Computed changes to an antibody Fv against a Rothia amarae helicase

The target is a helicase from the bacterium Rothia amarae; the sequence shown may be only one domain of it. Helicases are enzymes that use ATP to separate the strands of nucleic acids. The binder is an antibody Fv, one heavy-chain and one light-chain variable domain. Every structure and every outcome below is computed by a structural model; the effects are plausible, but none has been measured.

Target sequence: MNTFTVTLEGLTSEALTRRLESAGIQLNTHAQTLLEPKFFDFSKTGKYRVQLVTVADLGFTEPANLPAIYRRIRERGFALCPLELAPYLRLSWRTQPTSRNSTLTGQHKSPDSAVNVSTPPLSSDPYVPKGFYLRNVDGTLWLRGYICDDEHENALDTVFAVLPT

Starting binder sequence: VH: QVQLVQSGAEVKKPGSSVKVSCEASGVLSSDDIISWVRQAPGQGLEWMGGIYRLSGSTNYAQKFQGRVTITADGLTSTVYMELSRLRSEDTAVYFCARTKFYDYPYLYTTDIWGQGTMVTVSA VL: DIQMTQSPSSLSASVGDRVTITCRASQSIDKYLNWYQQKPGKAPSLLIFSAKYRLSGVPSRFSGSGSGTDFTLTISSLQPEDFATYYCQQDYSNPWTFGQGTKVEIK

Folding the sequences together gives this model.
């Protein structure tokens, strides 16, 4: 089953941070940047049904860049997620499988079982994080942000969270 | 800010072992890697291996597999590299370095380096 | 192992010159290519990661480009402090490997 119900609660910065900390959820530097008020609307509320799709599920037969993937998401009748969805999805989804691939032992590839939360680009500056992704590393749940340019090609098994319409 | 300080120069005989220490001053992230890179006199750089601090996982370049051991002391923020069965061609400066995993697309950066430790292997 | 080949092995240049150094991988490494500067007796310093991203604090005269097998480091206007040896390094696949280096000398 690849569908989640996620409720954005409008928590203040302090309350959301406390919730993430008490849940043992780790953040990288990019995630901390994305949680700054200039990017993150803490007052956002709403109930969302979230679906997970792979690049292959979207009909790609070769790796594809974010603009192409996001265009196809819309063409297939999905919507992109609001940026603010990712922390609440992370809080509600405790059973994410652990990543099997290690940073030291593998060829370079996307972490297994990671989920990218699809989000409209915040900036054309490639040094501004593109959005959040979710990862489980040996029982530690991460809410992580990432940087990327528009040319990077995502492998066919790369997973995106989207909103069905 | 993190600084990496290494143990002093060593002179060793062929067939022996050397153990070089690398101590972090400052806070390393739980997902940082300590890598080891050597440089023979007048030569380029050669990656030997690294240790992932979160899990204690290690990876070694095949060339050094069976001769290199990297360990971490969880109490002191010190990482050790031991190279056994030394030969004259192991004469080099040995650097430790912080390798940071940058997220998506799965990036590494080795942005903080120790001062280097000269190891001379001679009969 | 992925072999990294730099060109040229050395070059002479004057302050203000535009300097270009190339790096070729023996197989595609996508964009997983880093550039380092090393001065004599010192540890390497990271300049560029992921082919084109400057590390914080690196001057804008340094730029990187390329993907696949062919990569370029450019110094748009060489400064006195830029006389050093430059290394490319791939982190696509273990073992991570370095190019042989390019020495930039005063003309």
């Amino acid at each position: 089953m690849n569908t989640f119900t996620v409720t954005l609660e409008g928590l203040t910065s302090e309350a959301l941070t406390r919730r993430l900390e008490s849940a043992g959820i780790q953040l990288n530097t990019h995630a901390q940047t994305l949680l700054e008020p200039k990017f993150f609307d803490f007052s956002k509320t709403g109930k969302y049904r979230v679906q997970l799709v792979t690049v292959a599920d979207l009909g790609f037969t070769e790796p594809a860049n974010l603009p192409a993937i996001y265009r196809r998401i819309r063409e297939r009748g999905f919507a992109l997620c609001p940026l603010e969805l990712a922390p609440y999805l992370r809080l509600s989804w405790r059973t994410q499988p652990t990543s099997r691939n290690s940073t030291l032992t593998g060829q370079h590839k996307s972490p297994d079982s990671a989920v990218n939360v699809s989000t409209p680009p915040l900036s054309s500056d490639p040094y501004v994080p593109k959005g959040f992704y979710l990862r489980n590393v040996d029982g530690t749940l991460w809410l992580r942000g990432y940087i990327c340019d528009d040319e990077h090609e995502n492998a066919l098994d790369t997973v995106f969270a989207v909103l069905p319409t | 800010q993190v600084q990496l300080v290494q143990s002093g120069a060593e002179v060793k005989k062929p067939g022996s072992s050397v153990k070089v220490s690398c101590e972090a001053s400052g806070v390393l992230s739980s997902d940082d890697i300590i890598s080891w890179v050597r440089q023979a006199p007048g030569q380029g750089l050669e990656w030997m291996g690294g240790i992932y601090r979160l899990s204690g996982s290690t990876n070694y370049a095949q060339k050094f597999q069976g001769r290199v051991t990297i360990t971490a002391d969880g109490l002191t923020s010190t990482v050790y590299m031991e190279l056994s069965r030394l030969r004259s061609e192991d004469t080099a400066v040995y650097f430790c370095a912080r390798t940071k995993f940058y997220d998506y697309p799965y990036l590494y950066t080795t942005d903080i380096w120790g001062q280097g430790t000269m190891v001379t292997v001679s009969a | 192992d992925i072999q990294m080949t730099q060109s040229p092995s050395s070059l002479s240049a004057s302050v203000g010159d535009r300097v270009t150094i190339t790096c070729r991988a023996s197989q595609s490494i996508d964009k997983y290519l880093n550039w380092y500067q090393q001065k004599p007796g010192k540890a390497p310093s990271l300049l560029i990661f992921s082919a084109k991203y400057r590390l914080s604090g690196v001057p804008s005269r340094f730029s990187g480009s390329g993907s696949g097998t062919d990569f370029t480091l450019t110094i748009s206007s060489l400064q006195p402090e830029d006389f050093a040896t430059y290394y490319c390094q791939q982190d696509y696949s273990n073992p991570w490997t370095f190019g042989q280096g390019t020495k930039v000398e005063i003309k």

Numbering runs sequentially along each chain, without antibody-specific numbering. The site on the target combines an exposed loop, from about Asn101 to Pro111, with nearby strands carrying Arg135 and Arg144 and a turn running from Ile147 to His152. It offers backbone groups, small polar side chains, a few greasy patches, and both positive and negative charges. In the starting model, the heavy chain covers most of the loop and reaches the strands, while the light chain meets His108, Tyr127, Asp149 and His152. Each step below is compared with the parent sequence, meaning the best design so far.

1. Introduce heavy-chain I33S and what you get is a predicted improvement in binding. Position 33 sits in the first heavy-chain loop, where Ile33 rests against the target's Leu104. Ser33 keeps that contact and adds a hydrogen bond to target Thr103. Elsewhere, heavy-chain Tyr108 and light-chain Asp91 gain contacts with the target's loop, while heavy-chain Asn59 loses its hydrogen bond to the backbone of Leu104. A likely reason is that a small polar side chain suits the polar Thr103 better than a purely greasy one. The change is carried forward, so Ser33 joins the parent sequence.

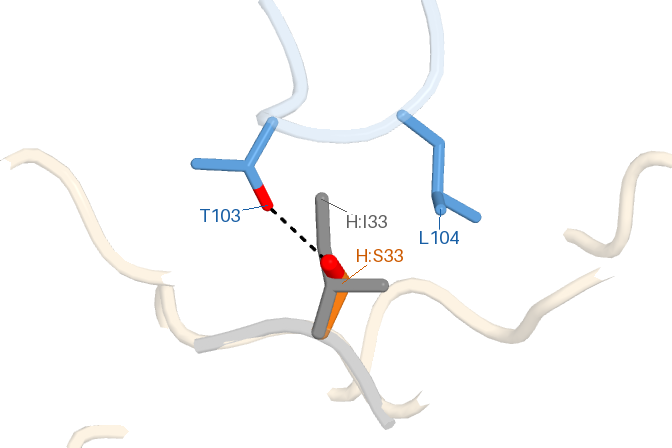
Close-up of heavy-chain I33S with target residues Thr103 and Leu104, the old side chain in gray, the new one in orange and the target in blue. Dashes in these pictures mark polar contacts in a single prediction; a bond that most other predictions lack is treated as absent in the text.

2. Now, when it comes to heavy-chain S33I together with light-chain L55A, predicted binding to the target gets far worse. Ile33 still touches target Leu104 but gives up the hydrogen bond to Thr103. Light-chain position 55, in the second light-chain loop, has no lasting contact with the target before or after. Heavy-chain Asp31 also loses its salt bridge with target Arg135. The lost polar contact at position 33 probably contributes, but the two changes are not separated here. The parent sequence stays as it is.

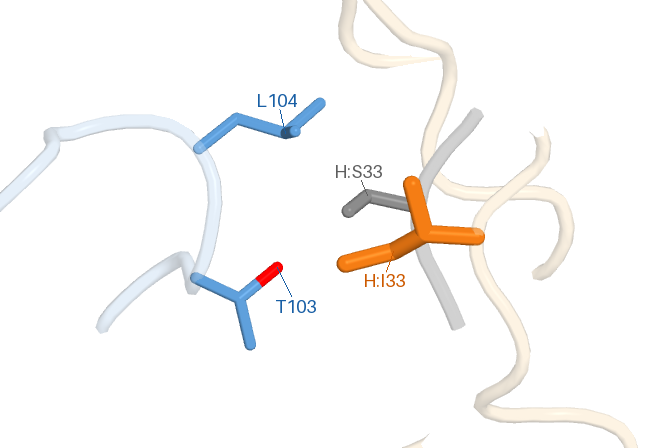
Close-up of heavy-chain S33I with target residues Thr103 and Leu104.

3. The variant with heavy-chain G50V and L54T is set against the parent sequence, and its predicted binding to the target is found to be inferior. Both positions belong to the second heavy-chain loop region. Gly50 only grazes target Leu104, and Val50 has no stable contact. Leu54 lies against target Val137 and Asp138, whereas Thr54 keeps just a faint touch on Asp138. Ser33 also loses its contacts with Thr103 and Leu104. The smaller, more polar threonine plausibly covers Val137 less well, though the share of each change is unknown. Neither change is kept.

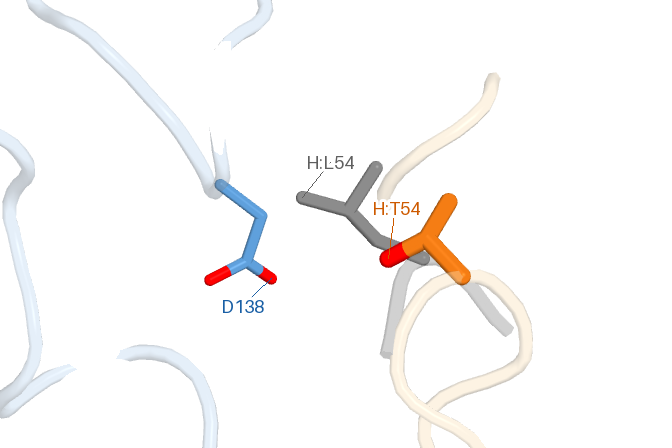
Close-up of heavy-chain L54T with target residue Asp138, the old binder laid onto the new pose.

4. In simulations of the complex with the target, the variant with heavy-chain D32G and G50F is predicted to bind far less favorably than the parent sequence. In the parent, Asp32 lightly touches target Thr103 and Gly50 lightly touches Leu104. For the variant, the model settles on no dependable placement, so its contacts cannot explain the result. One possibility is that phenylalanine, much larger than glycine, is too bulky for position 50. The parent sequence remains in place.

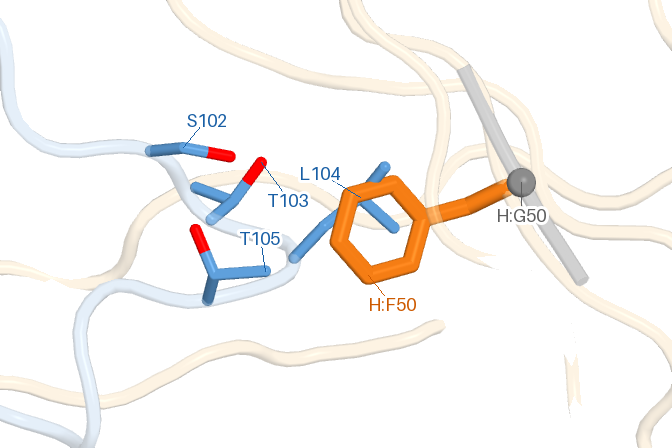
Close-up of heavy-chain G50F with target residues Ser102, Thr103, Leu104 and Thr105, the variant laid onto the earlier design's pose.

5. Introduce heavy-chain D32Q and S33Y and what you get is a large predicted decline in binding. These neighbors sit in the first heavy-chain loop, facing target Thr103 and Leu104. Ser33 holds a hydrogen bond to Thr103 and rests against Leu104, while Asp32 makes only slight contact. Again the variant has no trustworthy modelled placement, so the new contacts are unknown. The much larger tyrosine may not fit where serine does, but the pair is tested only together. Both changes are dropped.

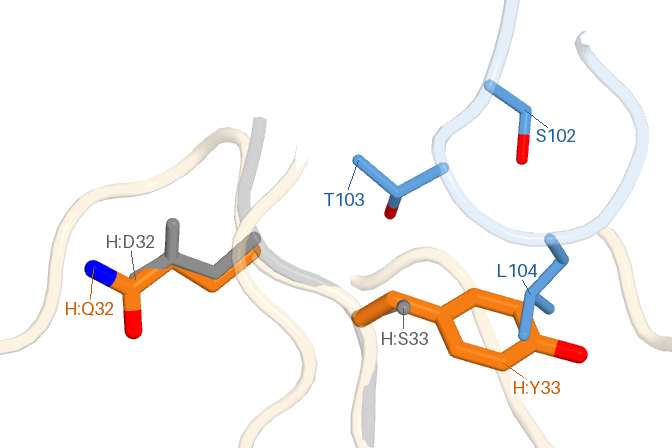
Close-up of heavy-chain S33Y and D32Q with target residues Ser102, Thr103 and Leu104, the variant laid onto the earlier design's pose.

6. Now, when it comes to heavy-chain Y104R, predicted binding to the target gets far worse. Position 104 lies in the long third heavy-chain loop, where Tyr104 lightly touches target Ile147. Arg104 makes similarly light contact with Tyr146 and Ile147. At a distance, heavy-chain Tyr52 loses its hydrogen bond to the backbone of target Asn101, and Leu54 loses its contact with Asp138. A charged side chain is probably a poor match for greasy Ile147, yet the small local differences do not account for so large an effect. Tyr104 stays.

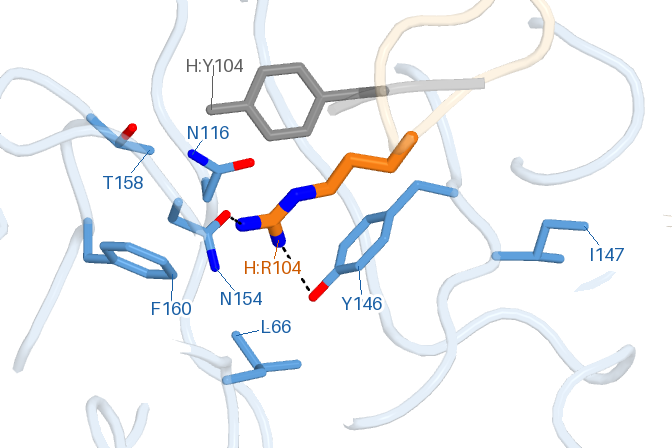
Close-up of heavy-chain Y104R with target residues Leu66, Asn116, Tyr146, Ile147, Asn154, Thr158 and Phe160.

7. The variant with heavy-chain S33I and F101E is set against the parent sequence, and its predicted binding to the target is found to be inferior. Phe101, in the third heavy-chain loop, lies against target Thr103 and Pro111. Glu101 leaves both and forms a salt bridge with Arg135 instead. Meanwhile heavy-chain Asp31 loses its own salt bridge with that same arginine, and Ile33 lacks the serine's hydrogen bond to Thr103. One salt bridge seems to be exchanged for another while aromatic contact is lost. The parent sequence is unchanged.

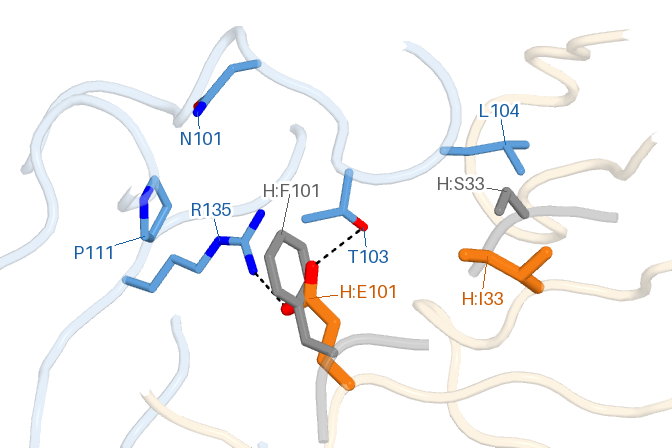
Close-up of heavy-chain F101E and S33I with target residues Asn101, Thr103, Leu104, Pro111 and Arg135.

8. In simulations of the complex with the target, the variant with heavy-chain K100E and light-chain K31N is predicted to bind less favorably than the parent sequence. Heavy-chain position 100 grazes target Thr103 with either residue. Light-chain Lys31, in the first light-chain loop, has a hydrogen bond to target His152; Asn31 makes no lasting contact. The shorter asparagine probably cannot reach as far as lysine, though the charge reversal at position 100 may matter too. Neither change is carried forward.

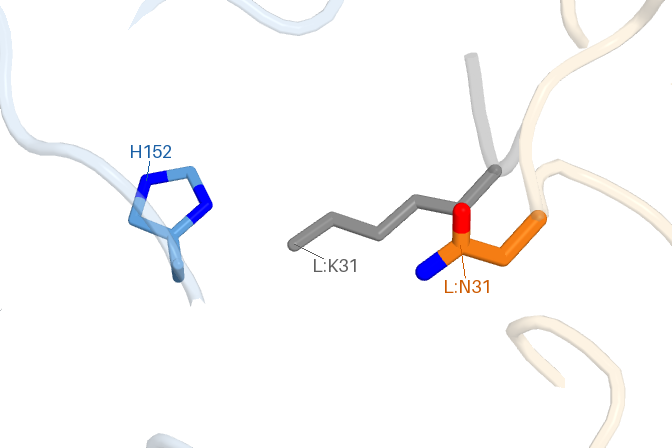
Close-up of light-chain K31N with target residue His152.

9. Introduce heavy-chain F101E and light-chain Y53R and what you get is a predicted decline in binding. Glu101 again trades contact with target Thr103 and Pro111 for a salt bridge with Arg135, and Asp31 again loses its salt bridge there. In the second light-chain loop, Tyr53 lies against target Tyr127 and has a hydrogen bond to Asp149; Arg53 forms a salt bridge with Asp149 but leaves Tyr127. The new charge pairs apparently do not repay the lost aromatic contacts, although the changes are not isolated. Both are set aside.

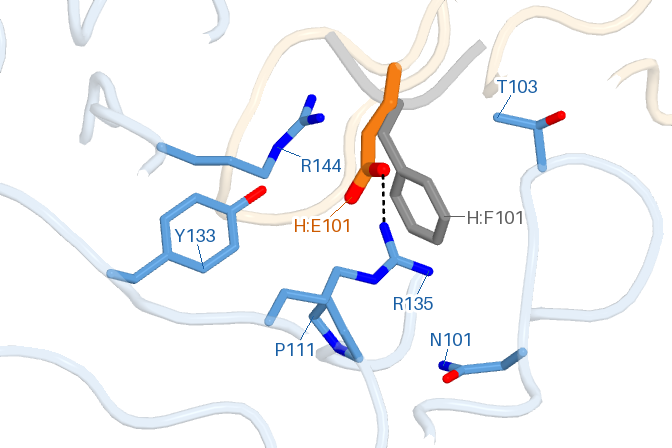
Close-up of heavy-chain F101E with target residues Asn101, Thr103, Pro111, Tyr133, Arg135 and Arg144.

10. Now, when it comes to heavy-chain F101Y together with light-chain Y53F, predicted binding to the target gets better. Tyr101 keeps the contacts with target Thr103 and Pro111 and adds one with Arg135. Phe53 stays against Tyr127 and Asp149 but gives up the hydrogen bond to Asp149. The backbones of heavy-chain Asp31 and Ser33 gain hydrogen bonds to Thr103, and that of Tyr108 gains one to His108. Both new side chains remain aromatic, which likely preserves the broad contacts; which change helps more is unresolved. Both enter the parent sequence.

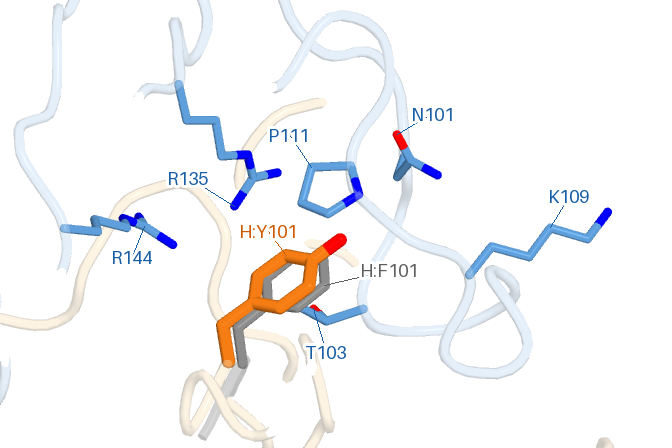
Close-up of heavy-chain F101Y with target residues Asn101, Thr103, Lys109, Pro111, Arg135 and Arg144.

11. The heavy-chain Y52Q variant is set against the parent sequence, and its predicted binding to the target is found to be inferior. Tyr52, in the second heavy-chain loop, lies across target Asn101, Ser102 and Leu104, with a hydrogen bond to the backbone of Asn101. Gln52 contacts only Ser102, including a hydrogen bond. Gln52 can still bond, but it lacks the broad aromatic ring, which probably explains the narrower contact. Tyr52 is retained.

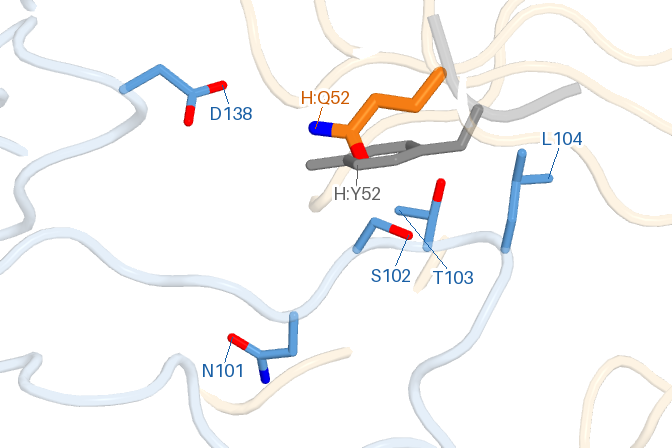
Close-up of heavy-chain Y52Q with target residues Asn101, Ser102, Thr103, Leu104 and Asp138.

12. In simulations of the complex with the target, the variant with heavy-chain S33I and Y104F is predicted to bind far less favorably than the parent sequence. Phe104 keeps the same contacts as Tyr104, with target Ile147 and Cys148. Ile33 still touches Thr103 and Leu104 but loses every hydrogen bond that Ser33 makes to them. The visible losses therefore point toward position 33, as an inference only, since the tyrosine's missing hydroxyl is not tested alone. The parent sequence stands.

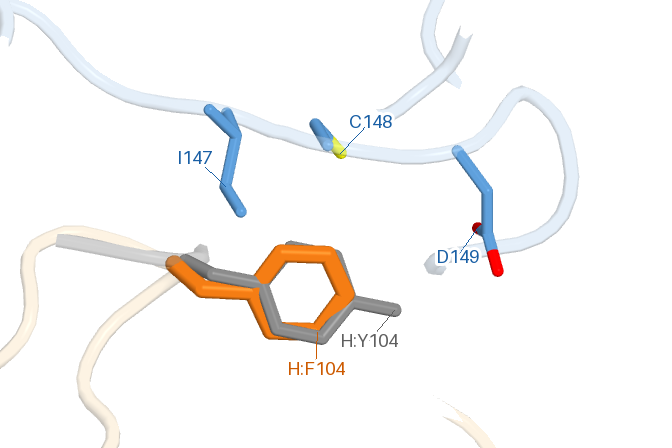
Close-up of heavy-chain Y104F with target residues Ile147, Cys148 and Asp149.

13. Introduce heavy-chain Y104R, now in the updated parent sequence, and what you get is a large predicted decline in binding. Tyr104 lies against target Ile147 and Cys148. Arg104 leaves them, touching Tyr146 and forming hydrogen bonds to Asn116 and Asn154. Ser33 and Tyr52 also lose hydrogen bonds to the target's loop. The new polar contacts seem not to compensate for the lost aromatic contact with a largely greasy patch. Tyr104 is kept.

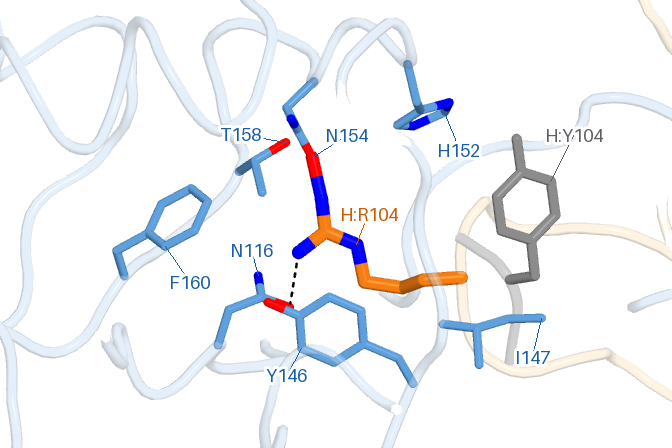
Close-up of heavy-chain Y104R with target residues Asn116, Tyr146, Ile147, His152, Asn154, Thr158 and Phe160.

14. Now, when it comes to light-chain Y32T, predicted binding to the target gets far worse. Tyr32, in the first light-chain loop, lies against target His108. Thr32 still touches His108, but with a smaller side chain and no aromatic ring, which may weaken that contact. Heavy-chain Asp31, Ser33 and Tyr52 also lose hydrogen bonds to the target's loop; the contacts do not show why a light-chain change reaches so far. The change is rejected.

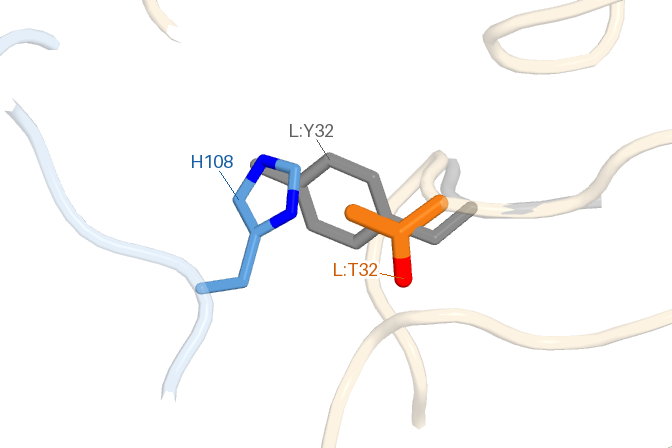
Close-up of light-chain Y32T with target residue His108.

The overall best is the design from step 10. It carries heavy-chain I33S and F101Y and light-chain Y53F, and is predicted to bind far better than the starting design. The model is moderately confident in its interface.

Final binder sequence: VH: QVQLVQSGAEVKKPGSSVKVSCEASGVLSSDDSISWVRQAPGQGLEWMGGIYRLSGSTNYAQKFQGRVTITADGLTSTVYMELSRLRSEDTAVYFCARTKYYDYPYLYTTDIWGQGTMVTVSA VL: DIQMTQSPSSLSASVGDRVTITCRASQSIDKYLNWYQQKPGKAPSLLIFSAKFRLSGVPSRFSGSGSGTDFTLTISSLQPEDFATYYCQQDYSNPWTFGQGTKVEIK

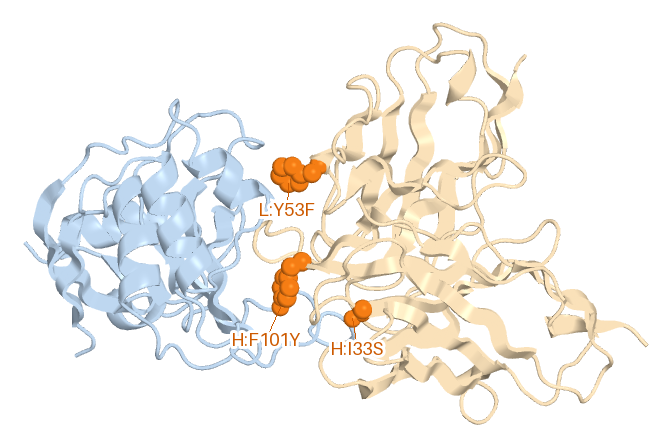
The whole final complex, with the target in pale blue, the binder in pale orange, and the side chains that differ from the start as orange spheres.

What this target wants from a binder, as far as the predictions go, is small polar chemistry at one point and aromatic side chains around it. At heavy-chain 33, facing Thr103 and Leu104, they favor serine: it wins alone over isoleucine, and each variant that restores isoleucine or brings in tyrosine fares worse, though always with a second change. At heavy-chain 52, tyrosine is favored over glutamine for its reach across Asn101, Ser102 and Leu104. At heavy-chain 104, tyrosine beside Ile147 and Cys148 is strongly favored over arginine, while phenylalanine remains unresolved. Light-chain 32 favors tyrosine against His108, and threonine looks too small.

Other lessons are less certain because changes came together. Heavy-chain 101 appears to want an aromatic residue near Thr103, Pro111 and Arg135; glutamate gains a salt bridge there, but both variants with it lose. Light-chain 53 likewise seems to favor an aromatic residue against Tyr127 over arginine. Glycine at heavy-chain 50 and leucine at heavy-chain 54 look worth keeping, as does light-chain Lys31 near His152. Heavy-chain Asp103, with its salt bridge to Arg144, and light-chain Lys52, with salt bridges to Asp149 and Glu151, also hold the final model together, but neither is tested. Overall, the predictions advise against giving up aromatic contact for a new charge, and against bulk where a small residue already fits.